Interviewer: The binder covers a largely hydrophobic surface, mostly loops and a short helix, on an outer membrane protein from Microbulbifer.

The target is: MKSTSLLAAALALVLGAGQAFADYEKGSIILRMGAGLVDPDDDSNWLRLDGTQLPDTRLYVDDGESATITGTWLFADHWGLGLLAAFPFNHDLKVSGLPDPAGGTPLGRINLGDTDQLPPTLTVQWFPVCVESWVQPYVGLGINYTTFMDENISRTANDYFMMVLGAQAGAHLKLDDSWGLAGELGIDIALGRESRWLVNAAVWYLDLDTEARIRFPTNFGRTVIKTDIDFDPWVYSVGIGYRF

The starting nanobody is: EVQLVESGGGLVQPGGSLRLSCAASRFTISRYILYWVRQAPGKGLEWVSEIISIIDLKKYPDSVKGRFTISRDNAKNTLYLQMNSLRPEDTAVYYCAAHGVTVDDDGEFTKKDYRGQGTLVTVSS

Co-folded model of the target and the binder:
């Protein structure tokens, strides 16, 4: 999908390698690649079936891992524009509290399905130390946009919907896109006093809220199960970068 | 074995009311999706009401919404259908039915379905 953009970035990296200027000054560009982890601090309200609340139900979101591509453009000394991009993160979804058809206590966590998500994030970054330092901590504040794709419902969840809730066919899951605030903390460490290569570690906290909708046909038309989910994830990345 | 027995059908004038009952034996209705279907002479089955007992959710098609009310009494293990403002097109054999599941020791769901014999409702001037 974005292979052409990655190739162009790689070519720019190679073409820029011959210049030796002060490190983190106005005009500098840093590109980084790494391994990322999205660790949701998830919370949801009760599931609602066609508007009727299902008491004590909750949806859960597991961690997701992927490759990250991040960058910084220093538009002024000590100030940069940062971008977090990544290949899609896959997150397993679970639900708890559904009524047990045999009676007694509600069901525990059962597998609901999974989703892919992309959390592109744009931040304004502040690099407080001297521009020549080979160790560059930074903080950032900005905006996250998250989109979801390839949502799937597990066989276990579909069986429950068909047998207990009257579904006549497999259910469809959809999660809404999200816009929110983002905070960032990171550090770049050069791999030598004059090296343009660096290692990076970064963490983001994203204000990420969405609504999950599950739809299936029944004898009385379509049924919709909704819940609002706060992902609010911590996103971690470690990797290697290059300063142009 | 498991029985659903409908009662309360009969002849009623248009605008009148009837209350159908469905007594269940050898299973507990509170854990089932309970519903009423009807079959008018020479026509197919039509769903007229549903209750998902576990979550107490009641559903009605537009043809009967506002006129029919499904209910249950768990102590008597009986399902009811209150039919008000009856019209000649409501004439049909009315059946109660139950759809349920059980969870075995392995966590697998097993489907259970039951249907009664029906009770005739005639709406005629």
């Amino acid at each position: 999908m974005k292979s052409t953009s990655l190739l162009a970035a790689a070519l720019a990296l190679v073409l820029g390698a011959g210049q030796a200027f002060a490190d983190y000054e106005k005009g500098s560009i840093i590109l980084r690649m790494g391994a990322g982890l999205v660790d949701p601090d998830d919370d949801s309200n009760w599931l609602r079936l066609d508007g009727t609340q299902l008491p004590d139900t909750r949806l859960y979101v597991d961690d997701g891992e992927s490759a990250t591509i991040t960058g910084t453009w220093l538009f002024a000394d000590h100030w940069g524009l940062g971008l977090l991009a990544a290949f899609p993160f896959n997150h397993d979804l679970k639900v708890s509290g559904l009524p047990d058809p045999a009676g007694g206590t509600p069901l525990g966590r059962i597998n609901l399905g999974d989703t892919d998500q992309l959390p592109p994030t744009l931040t304004v970054q502040w690099f407080p130390v001297c521009v020549e330092s080979w160790v560059q901590p930074y903080v950032g504040l900005g905006i996250n946009y998250t989109t979801f794709m390839d949502e799937n419902i597990s066989r276990t969840a579909n069986d429950y919907f068909m047998m207990v809730l009257g579904a006549q066919a497999g259910a469809h899951l959809k999660l809404d896109d999200s816009w929110g605030l983002a905070g960032e903390l990171g550090i770049d460490i050069a791999l030598g006093r004059e090296s343009r290569w660096l290692v990076n570690a970064a963490v983001w906290y994203l204000d990420l809220d969405t609504e999950a909708r599950i739809r299936f046909p029944t004898n009385f038309g379509r049924t919709v199960i909704k819940t609002d989910i706060d992902f609010d994830p911590w996103v971690y990345s470690v990797g290697i970068g290059y300063r142009f | 074995e498991v029985q659903l027995v409908e009662s309360g059908g009969g002849l009623v004038q248009p605008g009148g009311s009837l209350r159908l009952s469905c007594a269940a034996s050898r299973f507990t209705i509170s854990r089932y999706i309970l519903y009423w279907v009807r079959q008018a002479p020479g026509k197919g089955l039509e769903w007229v009401s549903e209750i998902i007992s576990i979550i107490d959710l009641k559903k009605y098609p537009d043809s009967v919404k506002g006129r029919f009310t499904i209910s249950r009494d768990n102590a008597k293990n009986t399902l009811y259908l209150q039919m008000n403002s009856l019209r000649p097109e409501d004439t049909a054999v009315y059946y109660c039915a139950a759809h349920g599941v059980t969870v075995d020791d392995d966590g697998e769901f097993t489907k259970k379905d039951y249907r009664g014999q029906g009770t005739l409702v005639t709406v005629s001037s």

How should we read what follows?

Designer: Every structure and outcome is a model's prediction, with nothing measured. Numbering runs sequentially along each chain, not by an antibody scheme. Mutations are always in the binder.

Interviewer: We begin with phenylalanine 109 to tryptophan, in CDR3. The phenylalanine rests on target Asp159 and Met163. Which binds more tightly, variant or starting design?

Designer: The variant, by prediction, so it carries forward. Trp109 leaves target Asp159, keeps Met163 and reaches Pro101, Leu107 and Tyr160. The larger ring probably bridges loop and helix better.

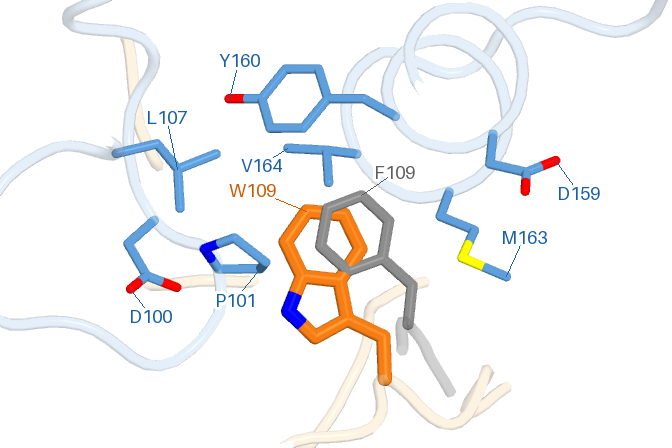
Phenylalanine 109 (gray) to tryptophan (orange), with target residues including Pro101, Tyr160 and Met163 in blue. These views use one predicted model apiece and draw its polar contacts as dashes; some don't hold up in repeat predictions, and the text doesn't count them.

Interviewer: Next is glutamate 50 to tryptophan, in CDR2, where the glutamate touches target Phe220. Upgrade or downgrade?

Designer: A predicted downgrade. Tryptophan touches target Asn219 and Phe220, but binder Lys59 loses its hydrogen bond to target Thr223, and binder Pro61 leaves Phe220. The bulk may displace its neighbors.

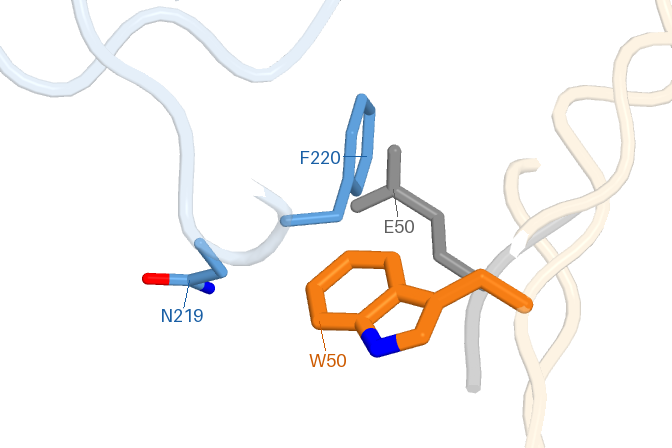
Glutamate 50 to tryptophan, beside target Asn219 and Phe220.

Interviewer: Take isoleucine 33 to valine, isoleucine 55 to glutamate and valine 101 to isoleucine. On the target, the first touches Leu165, the second Leu49 and Leu54, the third Pro101 and Met163. Does this help or hurt?

Designer: It is predicted to hurt badly, leaving no reliable binding pose. A charge among leucines is a plausible cause, though it isn't isolated.

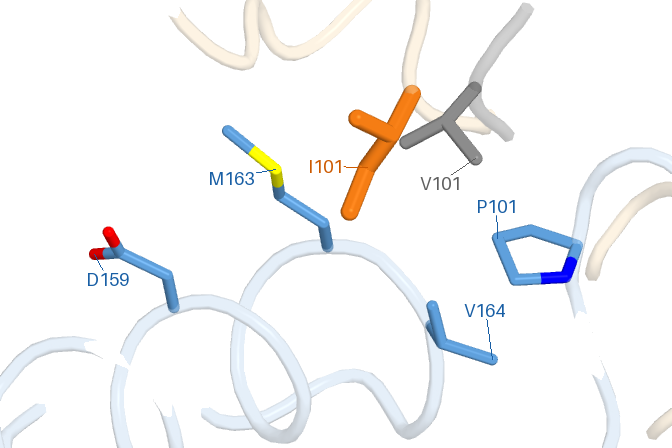
Valine 101 to isoleucine, overlaid on the earlier pose, near target Pro101 and Met163.

Interviewer: Now leucine 57 to valine, lysine 59 to glutamine and glycine 100 to proline. The leucine grazes target Leu49 and Thr52, and the glycine has no steady contact. The lysine forms a salt bridge with target Asp50, hydrogen-bonds to Thr223 and touches Phe220. Which binds more tightly?

Designer: The best design so far, by a wide predicted margin. The variant cannot be placed confidently. Losing the charge or constraining CDR3 could each be responsible.

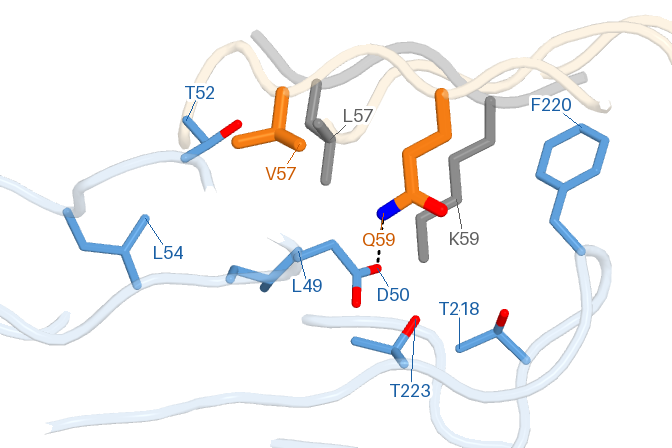
Lysine 59 to glutamine and leucine 57 to valine, near target Leu49, Asp50 and Thr223.

Interviewer: This step pairs leucine 57 to valine with histidine 99 to glutamine. The histidine hydrogen-bonds to the backbone of target Met163. Is it an upgrade or a downgrade?

Designer: A computed upgrade, and both mutations stay. Val57 settles against target Leu49 and Thr52, while Gln99 bonds to the backbone of target Met162. Binder Ile52 and Ile55 gain target Leu165 and Pro99, respectively. The fit seems closer, but neither mutation can claim sole credit.

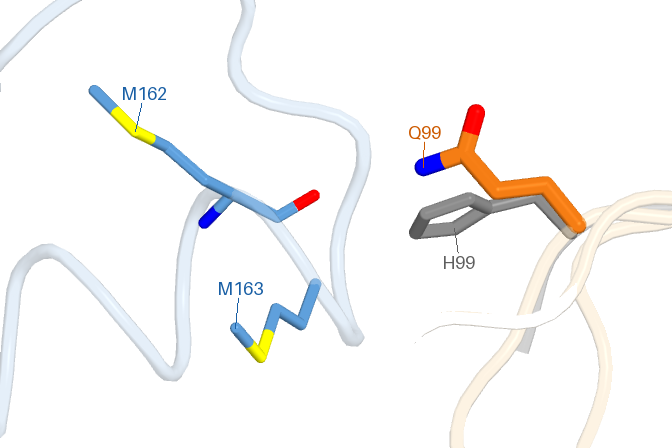
Histidine 99 to glutamine, beside target Met162 and Met163.

Interviewer: Consider arginine 31 to threonine, isoleucine 55 to valine and valine 101 to proline. On the target, the arginine brushes Pro101 and Gly103, the isoleucine meets Leu54 and Pro99, and the valine meets Pro101 and Met163. Helpful or harmful?

Designer: Harmful, in the prediction. Thr31 rests on target Pro101 and Val55 adds target Leu165, but the new proline keeps only Met163, and binder Gln99 loses its hydrogen bond. Proline may distort CDR3.

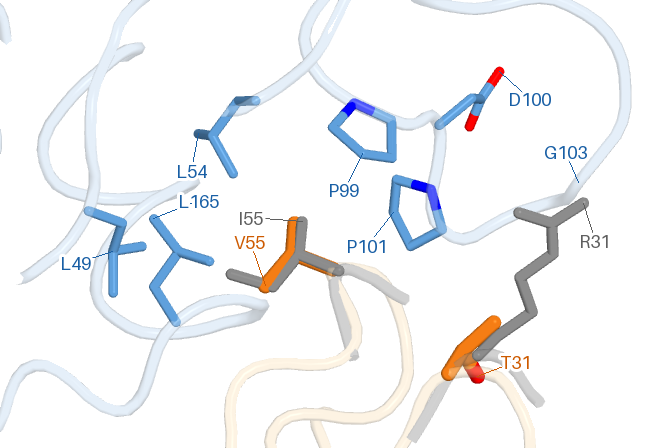
Isoleucine 55 to valine and arginine 31 to threonine, near target Leu54, Pro99 and Pro101.

Interviewer: Suppose arginine 31 to threonine and isoleucine 55 to valine come instead with isoleucine 54 to leucine. Ile54 touches target Pro99. Which design binds more tightly?

Designer: Neither; their predicted binding looks equivalent, so nothing is kept. Leu54 adds target Pro101, Val55 adds target Leu165, and Thr31 only grazes the surface. That tolerance points toward proline as the previous step's problem.

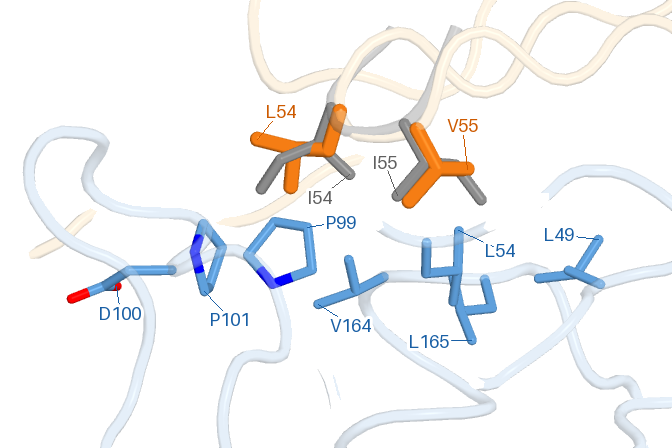
Isoleucine 55 to valine and isoleucine 54 to leucine, near target Pro99, Pro101 and Leu165.

Interviewer: What about glycine 100 to tyrosine? The glycine now just reaches target Met163. Upgrade or downgrade?

Designer: A large predicted downgrade. Tyrosine finds no steady contact, binder Ile33 leaves target Leu165, and binder Gln99 loses its bond to target Met162. The loop probably needs glycine's smallness or flexibility.

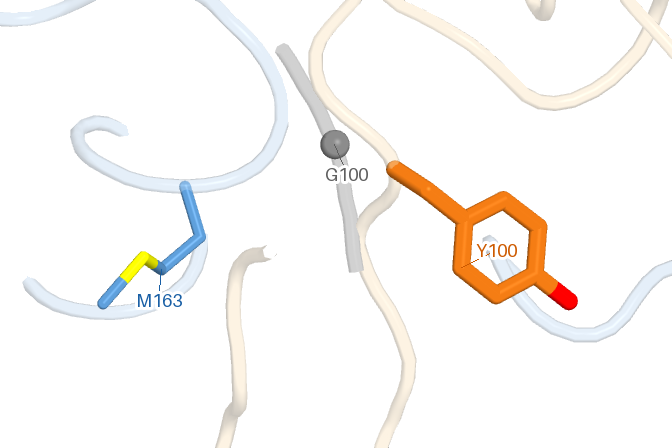
Glycine 100 to tyrosine, with target Met163.

Interviewer: Then valine 101 to isoleucine with valine 103 to alanine. The first sits against target Pro101 and Met163, the second against Ala102. Do they help or hurt?

Designer: They hurt predicted binding severely. Ile101 retains only target Met163, and Ala103 has no stable contact. Both valines may help hold the target's Pro101 loop, but their shares aren't separated.

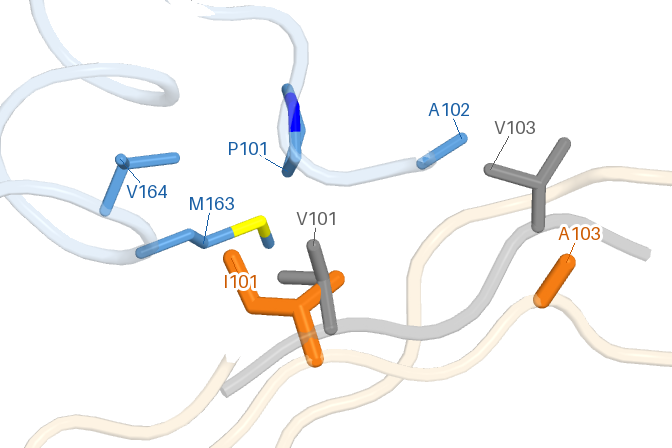
Valine 101 to isoleucine and valine 103 to alanine, near target Pro101, Ala102 and Met163.

Interviewer: Compare lysine 59 to serine with the best design so far, where lysine engages target Asp50, Phe220 and Thr223. Which binds more tightly?

Designer: The lysine version is expected to. Serine keeps Phe220 but loses the salt bridge and hydrogen bond, presumably because it is uncharged and too short.

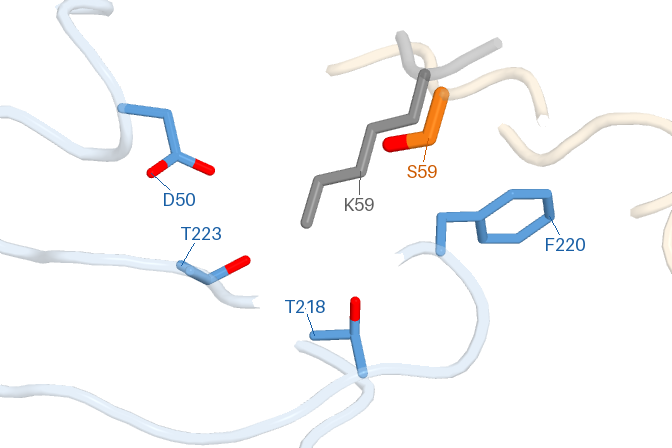
Lysine 59 to serine, near target Asp50, Phe220 and Thr223.

Interviewer: Next come valine 101 to leucine and tryptophan 109 to glutamine. Both old residues touch target Pro101 and Met163, and the tryptophan also meets Tyr160. An upgrade or a downgrade?

Designer: A steep downgrade, as modelled. Leucine preserves the valine's contacts, but glutamine makes none that last, and binder Lys59 loses its salt bridge. Removing the broad aromatic surface is the likelier cause.

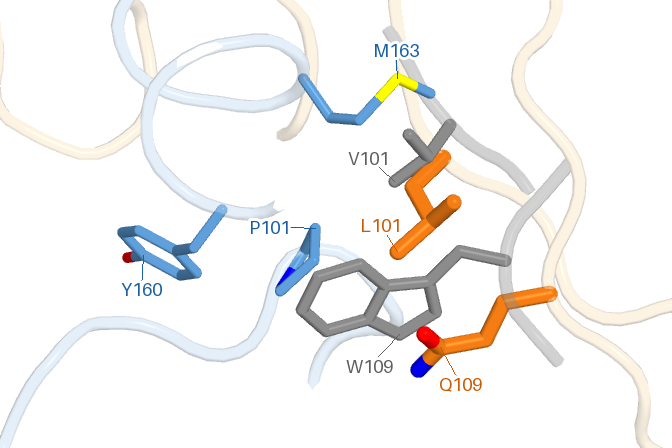
Valine 101 to leucine and tryptophan 109 to glutamine, near target Pro101, Tyr160 and Met163.

Interviewer: Now arginine 31 to threonine, glutamate 50 to methionine and lysine 111 to proline. The arginine skims target Pro101 and Gly103, the glutamate touches Phe220, and the lysine has no steady contact. Help or harm?

Designer: They are predicted to help, and all carry forward. Thr31 rests on target Pro101, Met50 on target Phe220, and Pro111 makes no steady contact. Binder Tyr35 gains target Phe220 and binder Trp109 gains target Val164, though some contacts elsewhere disappear. Methionine may suit the nonpolar ring, or proline may steady CDR3.

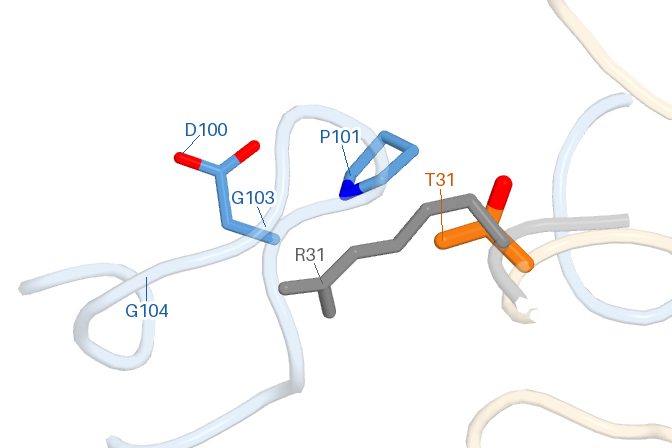
Arginine 31 to threonine, near target Pro101 and Gly103.

Interviewer: Take isoleucine 52 to leucine, isoleucine 55 to lysine and lysine 59 to leucine. On the target, the first brushes Val164 and Leu165, the second meets Leu49, Leu54 and Pro99, and the third engages Asp50 and Thr223. Which design binds more tightly?

Designer: The best design so far is strongly favored in the prediction, and the variant has no dependable pose. It puts charge on a greasy patch and removes charge beside an aspartate, both plausibly costly.

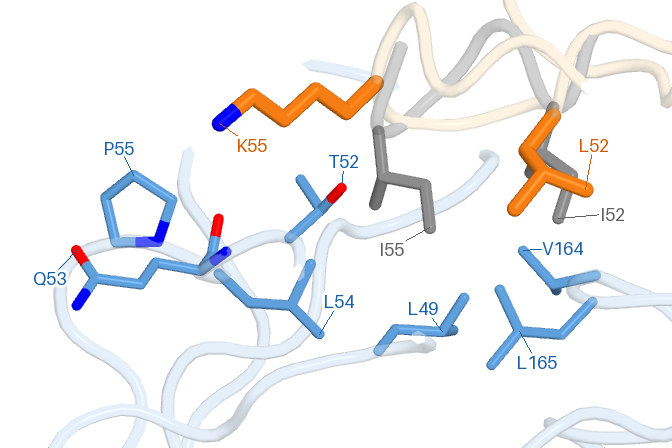
Isoleucine 55 to lysine and isoleucine 52 to leucine, overlaid on the earlier pose, near target Leu49, Leu54 and Leu165.

Interviewer: How about tyrosine 35 to valine with isoleucine 52 to alanine? The tyrosine lies against target Phe220, and the isoleucine grazes Val164 and Leu165. Upgrade or downgrade?

Designer: A major predicted downgrade. Both positions keep their contacts, while binder Ile33 gains target Phe220 and binder Trp109 loses target Val164. That explains little, though smaller side chains might leave gaps.

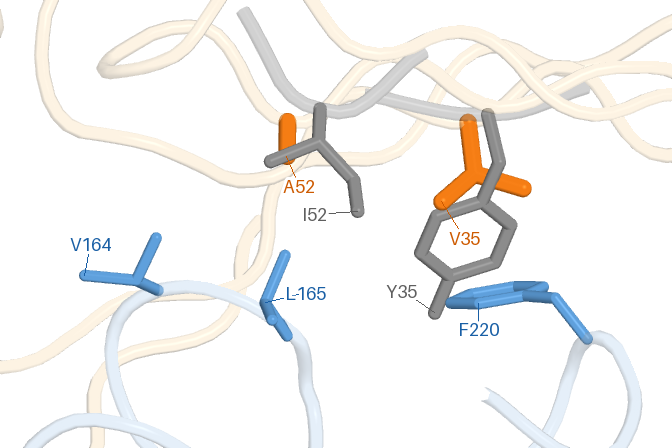
Tyrosine 35 to valine and isoleucine 52 to alanine, near target Val164, Leu165 and Phe220.

Interviewer: Consider tyrosine 35 to leucine, lysine 59 to arginine and valine 103 to threonine. On the target, the tyrosine meets Phe220, the lysine Asp50 and Thr223, and the valine Pro101 and Ala102. Does this help or hurt?

Designer: It is expected to hurt greatly. Leucine still touches Phe220, and arginine keeps the salt bridge but moves its hydrogen bond to Phe220's backbone. Threonine only skims Ala102, and binder Trp109 loses target Val164. The missing tyrosine ring, common to this step and the previous one, is a suspect, as is the polar threonine.

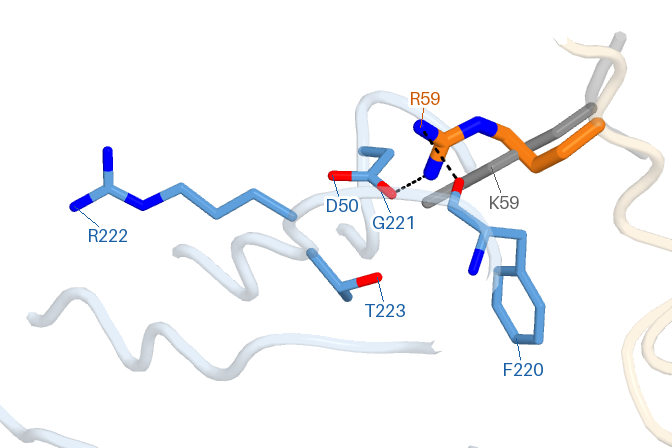
Lysine 59 to arginine, near target Asp50, Phe220 and Thr223.

Interviewer: Now tryptophan 109 to phenylalanine, a reversal. The tryptophan covers target Pro101, Tyr160, Met163 and Val164. Which version binds more tightly?

Designer: The tryptophan version, by prediction. Phenylalanine reaches only Met163, and binder Thr31 and Val101 both lose target Pro101. Ring size appears to matter here.

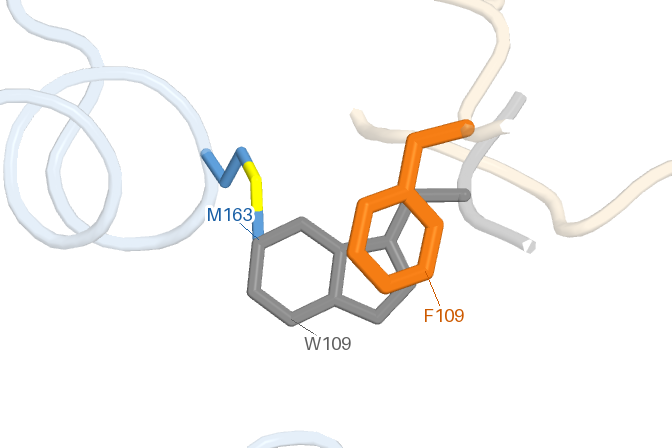
Tryptophan 109 to phenylalanine beside target Met163, with the old binder overlaid on the new pose.

Interviewer: And methionine 50 to glutamate with aspartate 113 to tyrosine? The methionine touches target Phe220, and the aspartate has no steady contact. Upgrade or downgrade?

Designer: Neither; it is a predicted sideways move and isn't kept. Glu50 still touches target Phe220, and Tyr113 finds no lasting partner. Binder Trp109 loses target Val164, while gains include a hydrogen bond from binder Thr31 to target Pro101's backbone. Methionine seems dispensable, unless the mutations offset each other.

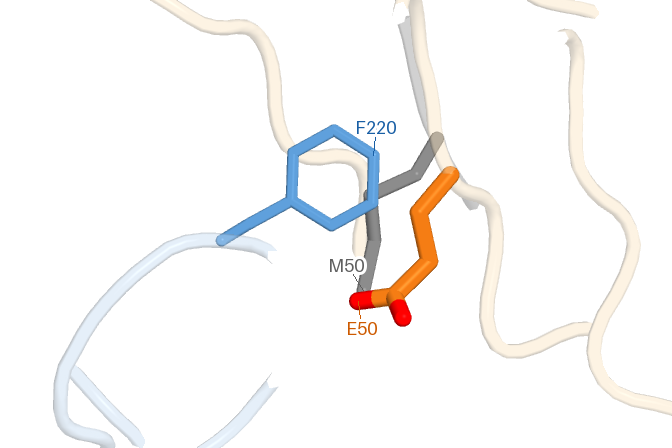
Methionine 50 to glutamate, beside target Phe220.

Interviewer: Which design is best overall?

Designer: The one carrying Thr31, Met50, Val57, Gln99, Trp109 and Pro111. Its predicted binding is far better than the starting design's, with moderate confidence in the interface.

Its sequence is: EVQLVESGGGLVQPGGSLRLSCAASRFTISTYILYWVRQAPGKGLEWVSMIISIIDVKKYPDSVKGRFTISRDNAKNTLYLQMNSLRPEDTAVYYCAAQGVTVDDDGEWTPKDYRGQGTLVTVSS

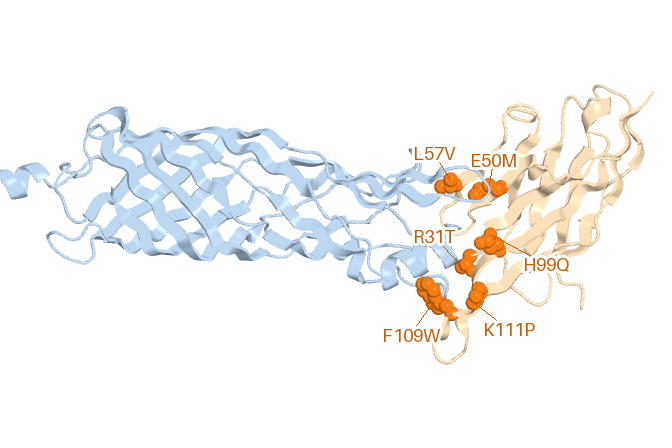
The final complex, with the target pale blue, the binder pale orange and side chains that differ from the start as orange spheres.

Interviewer: What does this target want from a binder?

Designer: The predictions favor broad hydrophobic coverage with a well-placed charge. The clearest cases are tryptophan at binder position 109, spanning target Pro101 and the helix around Met163, and lysine at 59, pairing with target Asp50 and Thr223.

Combined mutations suggest, less firmly, valines at binder 101 and 103 against the target's Pro101 loop, aliphatic side chains at binder 54, 55 and 57 over target Leu49, Leu54 and Pro99, and tyrosine at binder 35 against target Phe220.

On the binder, the predictions disfavor tryptophan at 50, replacing Gly100, and shrinking Trp109 or Lys59. Charge of either sign at 55 also looks risky, although it appears only alongside other mutations.